User: What surface does this minibinder cover? The target is a CoA-binding domain-containing protein from Pichia: MFFAPGRKYAVLGASTNRGKFGNKILRWYINHKLPVKPINPSAEEVEGVKAYPTLNKYIEDLSISDEPIGVSVVTPPQVSFEMFKEVLEKRNADKIASIWFQPGSFDSKVVKYVIEKLGVSKDSVISNNDCILVSGEGKLRDEI

The starting binder is: MSEEDIERLKRRYRRMLERFNEEFQYIFKRANEDSYEEWDRAQDRMAKRLDRFLRKLRRLLEGDDAEFFEFEEEEDEDEDEEEDEERRLR

Folding the sequences together gives this model.
Amino acid sequence: MFFAPGRKYAVLGASTNRGKFGNKILRWYINHKLPVKPINPSAEEVEGVKAYPTLNKYIEDLSISDEPIGVSVVTPPQVSFEMFKEVLEKRNADKIASIWFQPGSFDSKVVKYVIEKLGVSKDSVISNNDCILVSGEGKLRDEI
Amino acid sequence: MSEEDIERLKRRYRRMLERFNEEFQYIFKRANEDSYEEWDRAQDRMAKRLDRFLRKLRRLLEGDDAEFFEFEEEEDEDEDEEEDEERRLR
Repeated sequence: MFFAPGRKYAVLGASTNRGKFGNKILRWYINHKLPVKPINPSAEEVEGVKAYPTLNKYIEDLSISDEPIGVSVVTPPQVSFEMFKEVLEKRNADKIASIWFQPGSFDSKVVKYVIEKLGVSKDSVISNNDCILVSGEGKLRDEI
Repeated sequence: MSEEDIERLKRRYRRMLERFNEEFQYIFKRANEDSYEEWDRAQDRMAKRLDRFLRKLRRLLEGDDAEFFEFEEEEDEDEDEEEDEERRLR
């Protein structure tokens, strides 16, 4: 399951440009009152929310009581792969509970990596070309 | 609203959704390269298609008056991008 009660989220590839999917997806989380942080290499904030340059920087800022996070991915597959590789290298694999790959943001290599090396449950990885802006509200209702 | 009117609205919504999903798959068939530029263009086309879908959905929910301006919202006719994708499918 991608959603869970009390889960916090990240948008990897969040953009300051409101025409880009990364921005639209960040705003989707905000509008549904889900705790979310944008991951962006250079922006200090996106849509009024503090941004982090990497997933690891966001994970380091979580409190000890925070559960593992869900990640919406809006980056080219190679960028996604390198980000999750960095998560594993910093021993933060247990801080990722679920991953939603947006269309065009995954290939077989990165999907295998997050399941086999990062250890994310196959049932918690969405890599079927579902878009959260279309399917997310229904899935949120079904899983929470 | 009558049951007939509700069913007519549901059918229109299903057709709009089917068309949106077809456009979506078409766009990402082309975006299978390692090129960041092609990936970014595919994402931009997706975002435009989503904006168009949401505008059409709003118009459908607001009734027949909104349909009057459907043709004038063709600012999403970025022909260069659409023509390139259609050519590759043929």

Reply: It covers a patch of loops and helices. The binder's second helix runs across target Pro76, Lys20, Phe21, Lys24 and Leu133, while its first rests against target Pro103 and Gly104. Every structure and binding verdict here comes from computation, not measurement.

User: Do N21R and A47T together tend to improve or spoil binding?

Reply: They are predicted to improve it greatly, making this candidate the running best. Binder Asn21 had no lasting contact, whereas the longer, positive Arg21 reaches target Asn129 and forms a salt bridge with Asp130. Binder position 47 trades target Phe21 for Lys24. The pose also shifts, so neither swap can take sole credit.

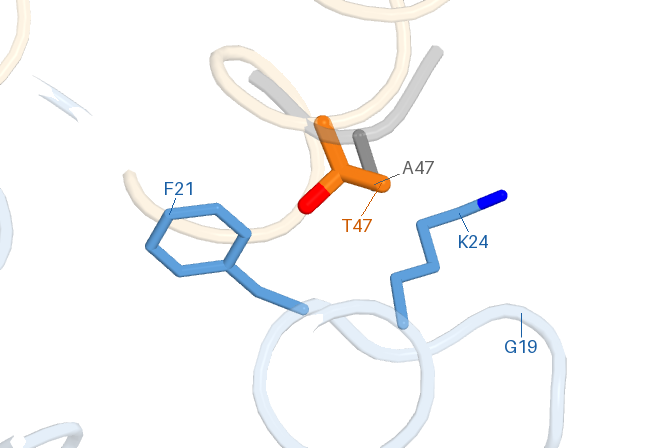
A47T near target Gly19, Phe21 and Lys24, with the old side chain gray, the new one orange and target residues blue. Only one of the repeated predictions is pictured each time, with dashes for its possible hydrogen bonds; the description keeps to bonds found in a majority of the models.

User: Does Q43F weaken binding?

Reply: Yes, severely, by prediction. Binder Gln43 lay against target Phe21, and with phenylalanine no reliable pose emerges. A rigid ring may not fit where the slimmer, flexible amide did.

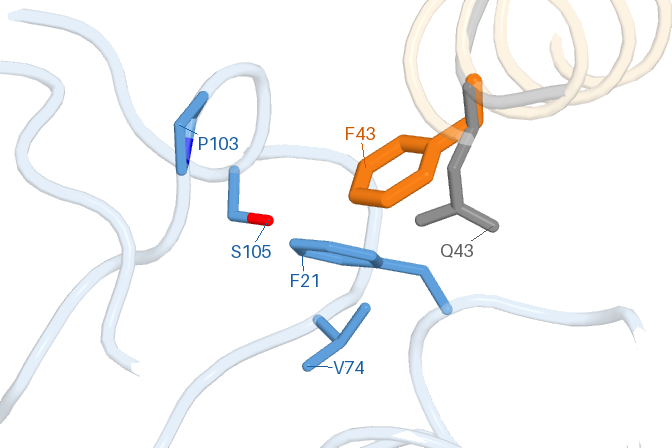
Q43F with target Phe21, Val74, Pro103 and Ser105.

User: Do R21H, M46I and L50W leave the target bound more firmly than the running best does?

Reply: No, far less firmly in the model. Binder His21 hydrogen-bonds to the backbone of target Asn129 but gives up the salt bridge. Binder Ile46 loses target Pro103 and only grazes Phe21. Binder Trp50 gains target Lys24 and Val134 but loses Cys131, and its bulk may push neighbors out of contact.

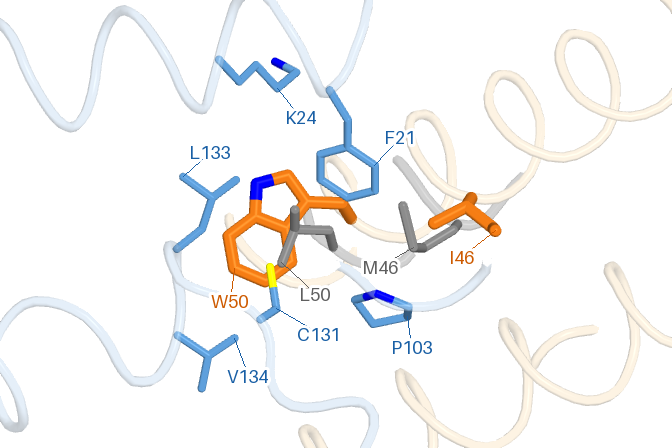
L50W and M46I with target Phe21, Lys24, Pro103, Cys131, Leu133 and Val134.

User: Is the F24M, Q43Y, D51S candidate worse at binding?

Reply: Yes, it is predicted to be much worse. Binder Met24 keeps target Pro103, and binder Tyr43 adds contact with target Val74 and Pro103. Binder Ser51, however, lacks aspartate's salt bridge to target Lys24. That loss or another ring at 43 could be responsible.

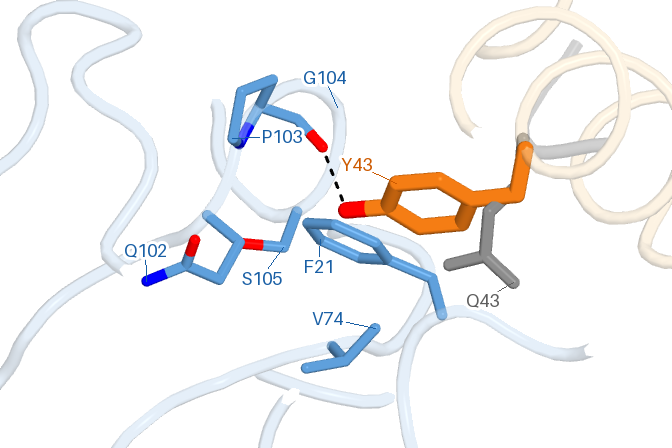
Q43Y with target Phe21, Val74 and Gln102 through Ser105.

User: Would D44V, M46Y and L50M help or harm binding?

Reply: The prediction is substantial harm. Valine at binder position 44 removes a salt bridge to target Lys20. Binder Tyr46 keeps methionine's partners, while binder Met50 exchanges target Phe21 for Val134. The swaps' separate effects are unknown.

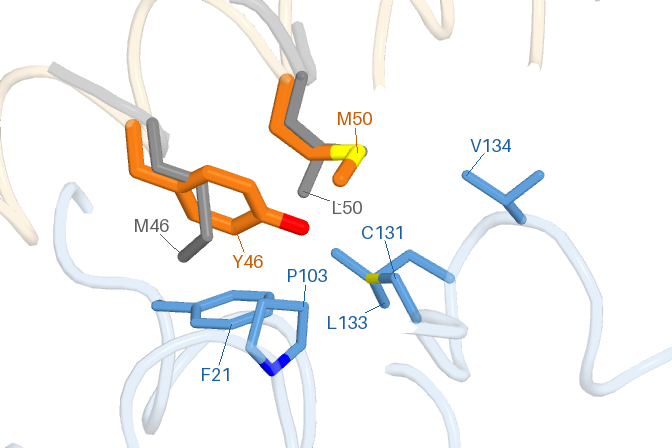
L50M and M46Y with target Phe21, Pro103, Cys131, Leu133 and Val134.

User: Do L50F and R88P weaken binding?

Reply: Yes, the modelled drop is large. Binder Phe50 gains target Val134 but leaves Phe21 and Cys131, and binder Gln43 and Met46 also lose target Phe21. Binder position 88 stays off the target, so the ring is the likelier cause, though proline can disrupt a helix.

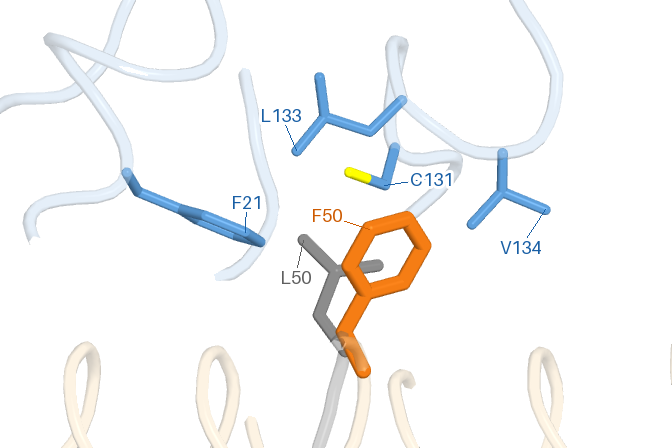
L50F with target Phe21, Cys131, Leu133 and Val134.

User: Does L17Q give a firmer hold?

Reply: No, the expected hold is about as firm. Binder Gln17 settles against target Val134, which leucine only brushed, but binder Leu50 and Leu54 each lose a contact nearby. The running best stays.

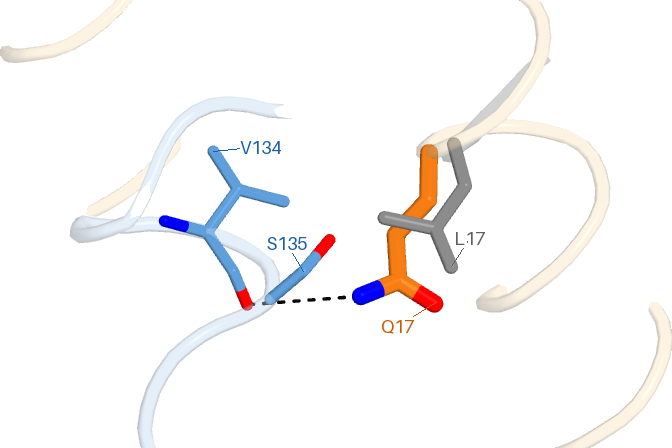
L17Q with target Val134 and Ser135.

User: Is the L17M, R41E, L50I candidate a poorer binder?

Reply: No, it is predicted to be better and becomes the running best. Binder Ile50 keeps target Phe21, Cys131 and Leu133 and adds Val134, suggesting that its branched shape suits this hydrophobic patch. Binder Met17 reaches target Ser135, and binder Tyr13 gains a hydrogen bond to the backbone of target Val134. Binder position 41 makes no lasting contact either way. All three swaps carry forward and share the credit.

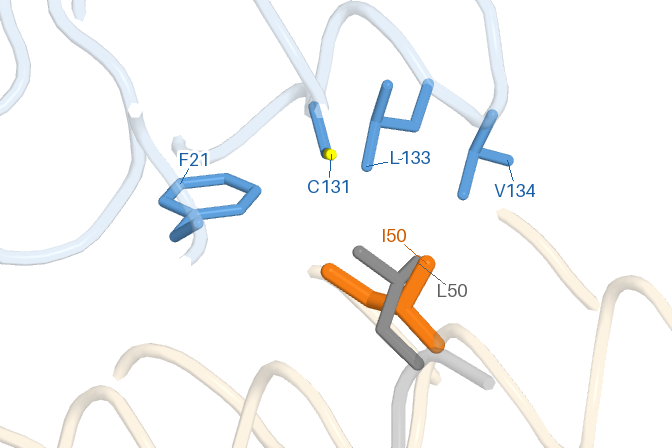
L50I with target Phe21, Cys131, Leu133 and Val134.

User: Do Q25L, Q43R and I50V tend to improve or spoil binding?

Reply: They spoil it badly in the predictions, leaving no dependable pose. Binder Gln25 only skimmed target Asn129, but binder Gln43 and Ile50 both met target Phe21. Arginine might crowd that area or repel target Lys20, and valine might underfill it.

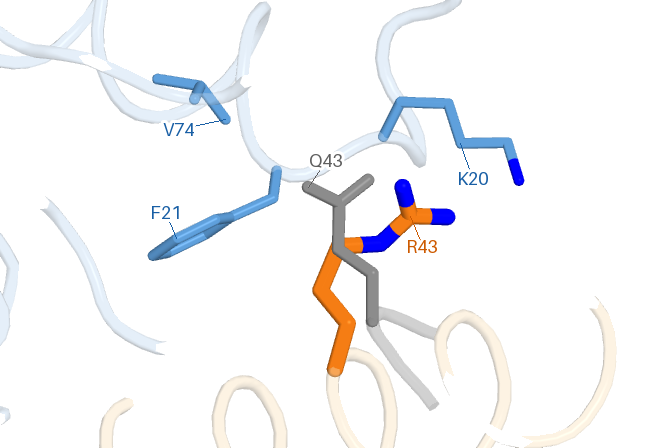
Q43R, laid onto the earlier design's pose, with target Lys20, Phe21 and Val74.

User: Do F28W and L54I weaken binding?

Reply: Yes, predicted binding falls. Binder Trp28 meets target Pro103 and Gly104 as phenylalanine did, and binder Ile54 sits closer against target Leu133 and Val134. Yet binder Tyr13, Met17 and Arg21 each lose a contact, perhaps because the larger ring displaces their helix.

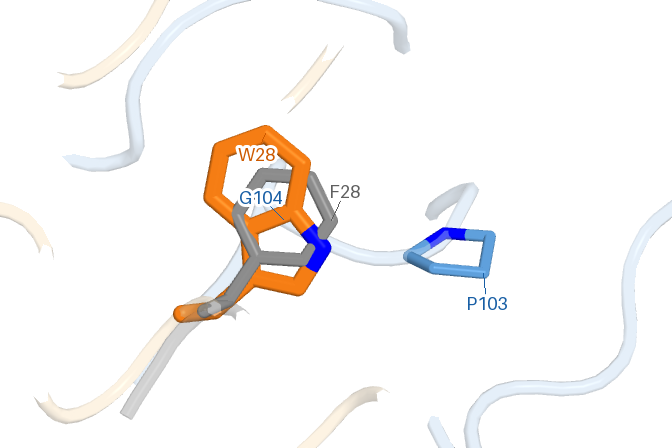
F28W with target Pro103 and Gly104.

User: Is the target held more firmly with Y13W and F24H?

Reply: No, less firmly, as computed. Binder Trp13 lies against target Cys131 and Val134 but lacks tyrosine's hydroxyl and loses the backbone hydrogen bond. Binder position 24, now more polar, moves from target Pro103 to Gly104. Either change could contribute.

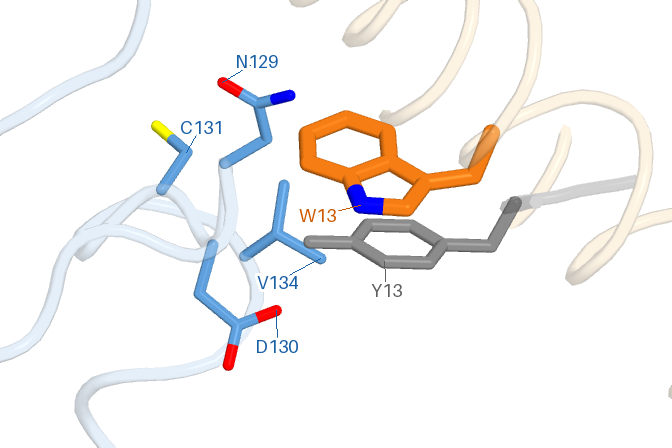
Y13W, with the old binder laid onto the new pose, near target Asn129, Asp130, Cys131 and Val134.

User: Is the Y13H, Q43T, L54M candidate worse than the running best?

Reply: No, their predicted binding is comparable, so the running best stays. Binder His13 loses the hydrogen bond, binder Thr43 only brushes target Phe21, and binder Met54 gains target Val134. Binder Asp51 also loses its salt bridge, so neither polar link seems indispensable. Position 43 apparently tolerates something smaller.

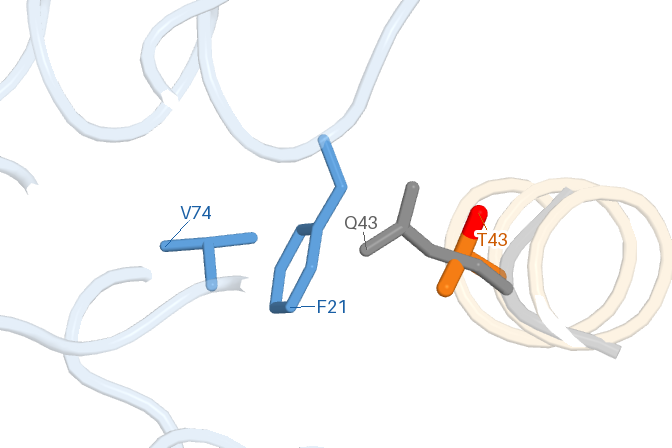
Q43T with target Phe21 and Val74.

User: Does E22V help or harm binding?

Reply: It seems to do neither in the model. Neither side chain at binder position 22 engages the target, which probably explains why the lost charge matters little.

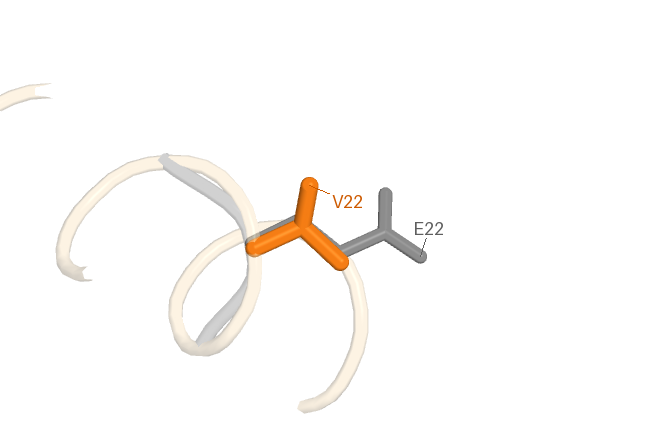
E22V, with no target residue close enough to draw.

User: Do W39Q, D44W and I50N weaken binding?

Reply: Yes, drastically by prediction, and no trustworthy pose remains. Binder Trp39 covered target Val74, Thr75 and Pro76 and hydrogen-bonded to the backbone of Gly104, a span glutamine is unlikely to match. The candidate also removes a salt bridge to target Lys20 and puts a polar amide in the hydrophobic patch, so blame cannot be divided.

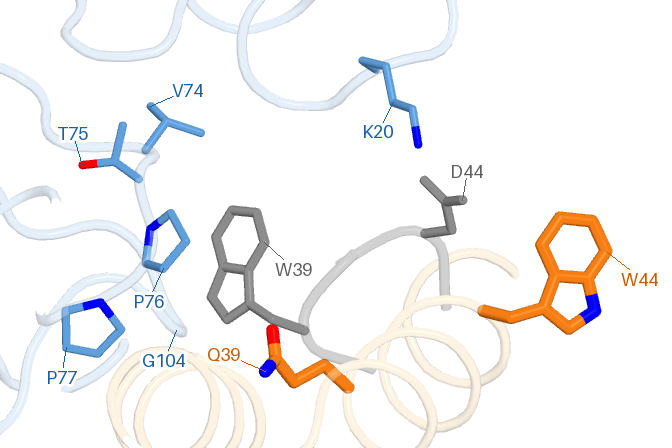
W39Q and D44W, laid onto the earlier design's pose, with target Lys20, Val74 through Pro77 and Gly104.

User: Do M17T, F24V and D44Q leave the target bound more firmly?

Reply: No, about as firmly in the predictions, so they are not kept. Binder Thr17 loses target Ser135, while binder Val24 still reaches target Pro103. Binder Gln44 gives up its salt bridge to target Lys20. Neither that bridge nor a ring at 24 appears essential.

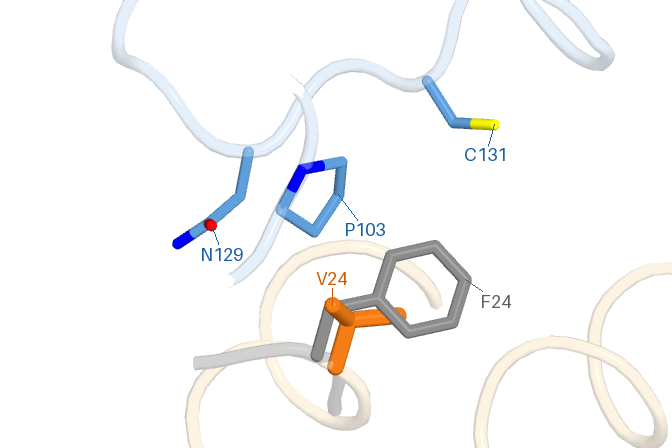
F24V with target Pro103, Asn129 and Cys131.

User: Is the K48A candidate worse at binding?

Reply: No, the two are comparable as modelled. Binder position 48 lies on the contacting helix, but neither lysine nor alanine there engages the target.

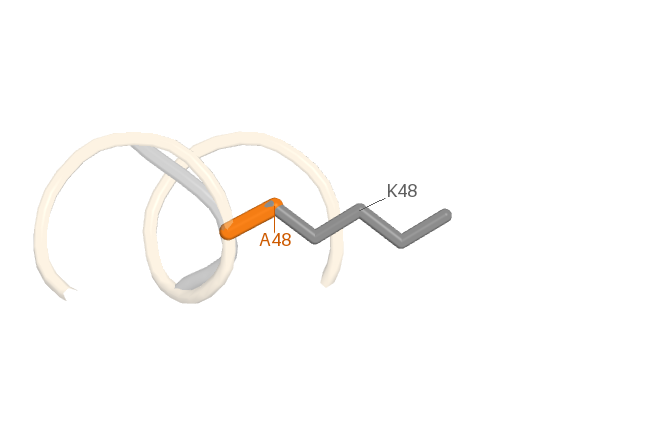
K48A, with no target residue near enough to show.

User: Does D76A tend to improve or spoil binding?

Reply: Neither is predicted. Binder position 76 sits in a loop away from the target, before and after the swap.

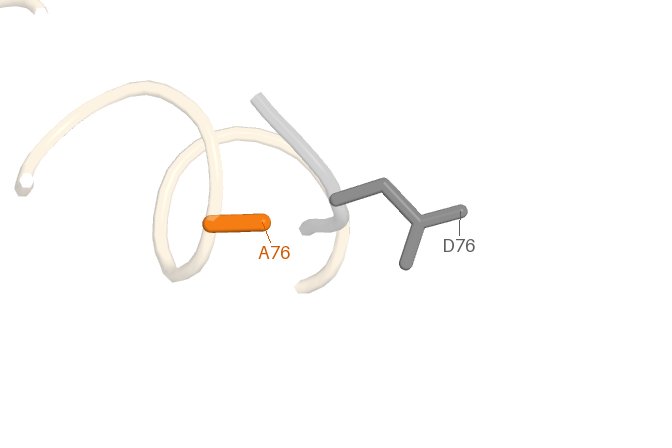
D76A, with the old binder laid onto the new pose and no target residue in range.

User: Does F28G weaken binding?

Reply: No, it strengthens predicted binding and becomes the running best. Glycine gives up the ring's contacts with target Pro103 and Gly104. Binder Phe24 now meets target Gly104, and binder Met17 leaves target Ser135 for Pro103 and a backbone hydrogen bond to Asn129, though binder Tyr13 loses its hydrogen bond. Removing the ring may let the first helix settle better, consistent with the poorer result for the Trp28 candidate.

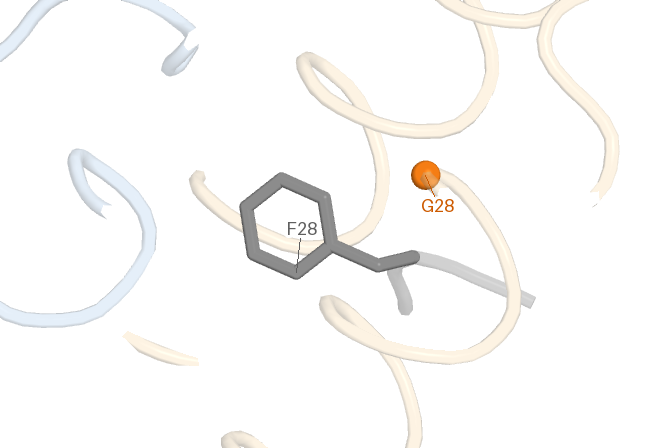
F28G, with the old binder laid onto the new pose and no target residue close enough to draw.

User: Which design is best overall?

Reply: The one carrying L17M, N21R, F28G, R41E, A47T and L50I. Its modelled interface is confident, and it is predicted to bind far better than the start: MSEEDIERLKRRYRRMMERFREEFQYIGKRANEDSYEEWDEAQDRMTKRIDRFLRKLRRLLEGDDAEFFEFEEEEDEDEDEEEDEERRLR

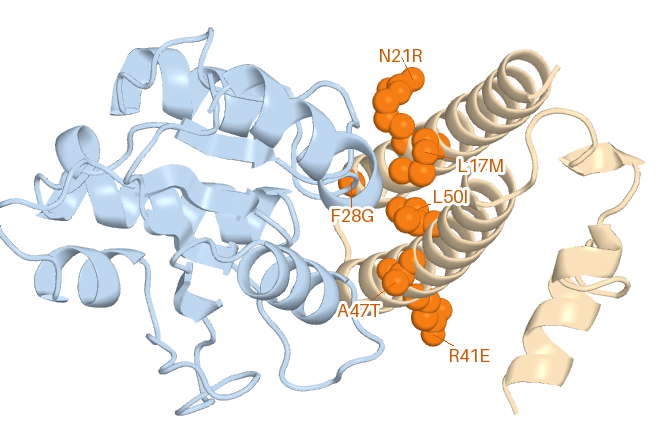
The final complex, with the target pale blue, the binder pale orange and side chains that differ from the start as orange spheres.

User: What does this target want from a binder?

Reply: The predictions favor a hydrophobic core on the binder's second helix: Trp39 over target Val74 through Pro76, Met46 against target Phe21 and Pro103, and Ile50 against target Phe21 and Cys131. Binder Phe53 and Leu54 extend it toward target Leu133 and Val134. Position 43 suits a modest polar residue such as glutamine, which finally hydrogen-bonds to the backbone of target Val74.

At the edge, binder Asp40, Asp44 and Asp51 complement target Lys20 and Lys24, although the bridges from 44 and 51 can each be lost at little predicted cost. Binder Thr47 also meets target Lys24. On the first helix, the predictions favor long side chains, Met17 and Arg21, reaching target Pro103 and Asn129, with glycine at 28.

They disfavor phenylalanine at binder position 43 and, less certainly because other swaps came along, tyrosine or arginine there, rings at 50, tryptophan at 28 and losing Trp39. Swaps at binder positions 22, 48 and 76 make little predicted difference.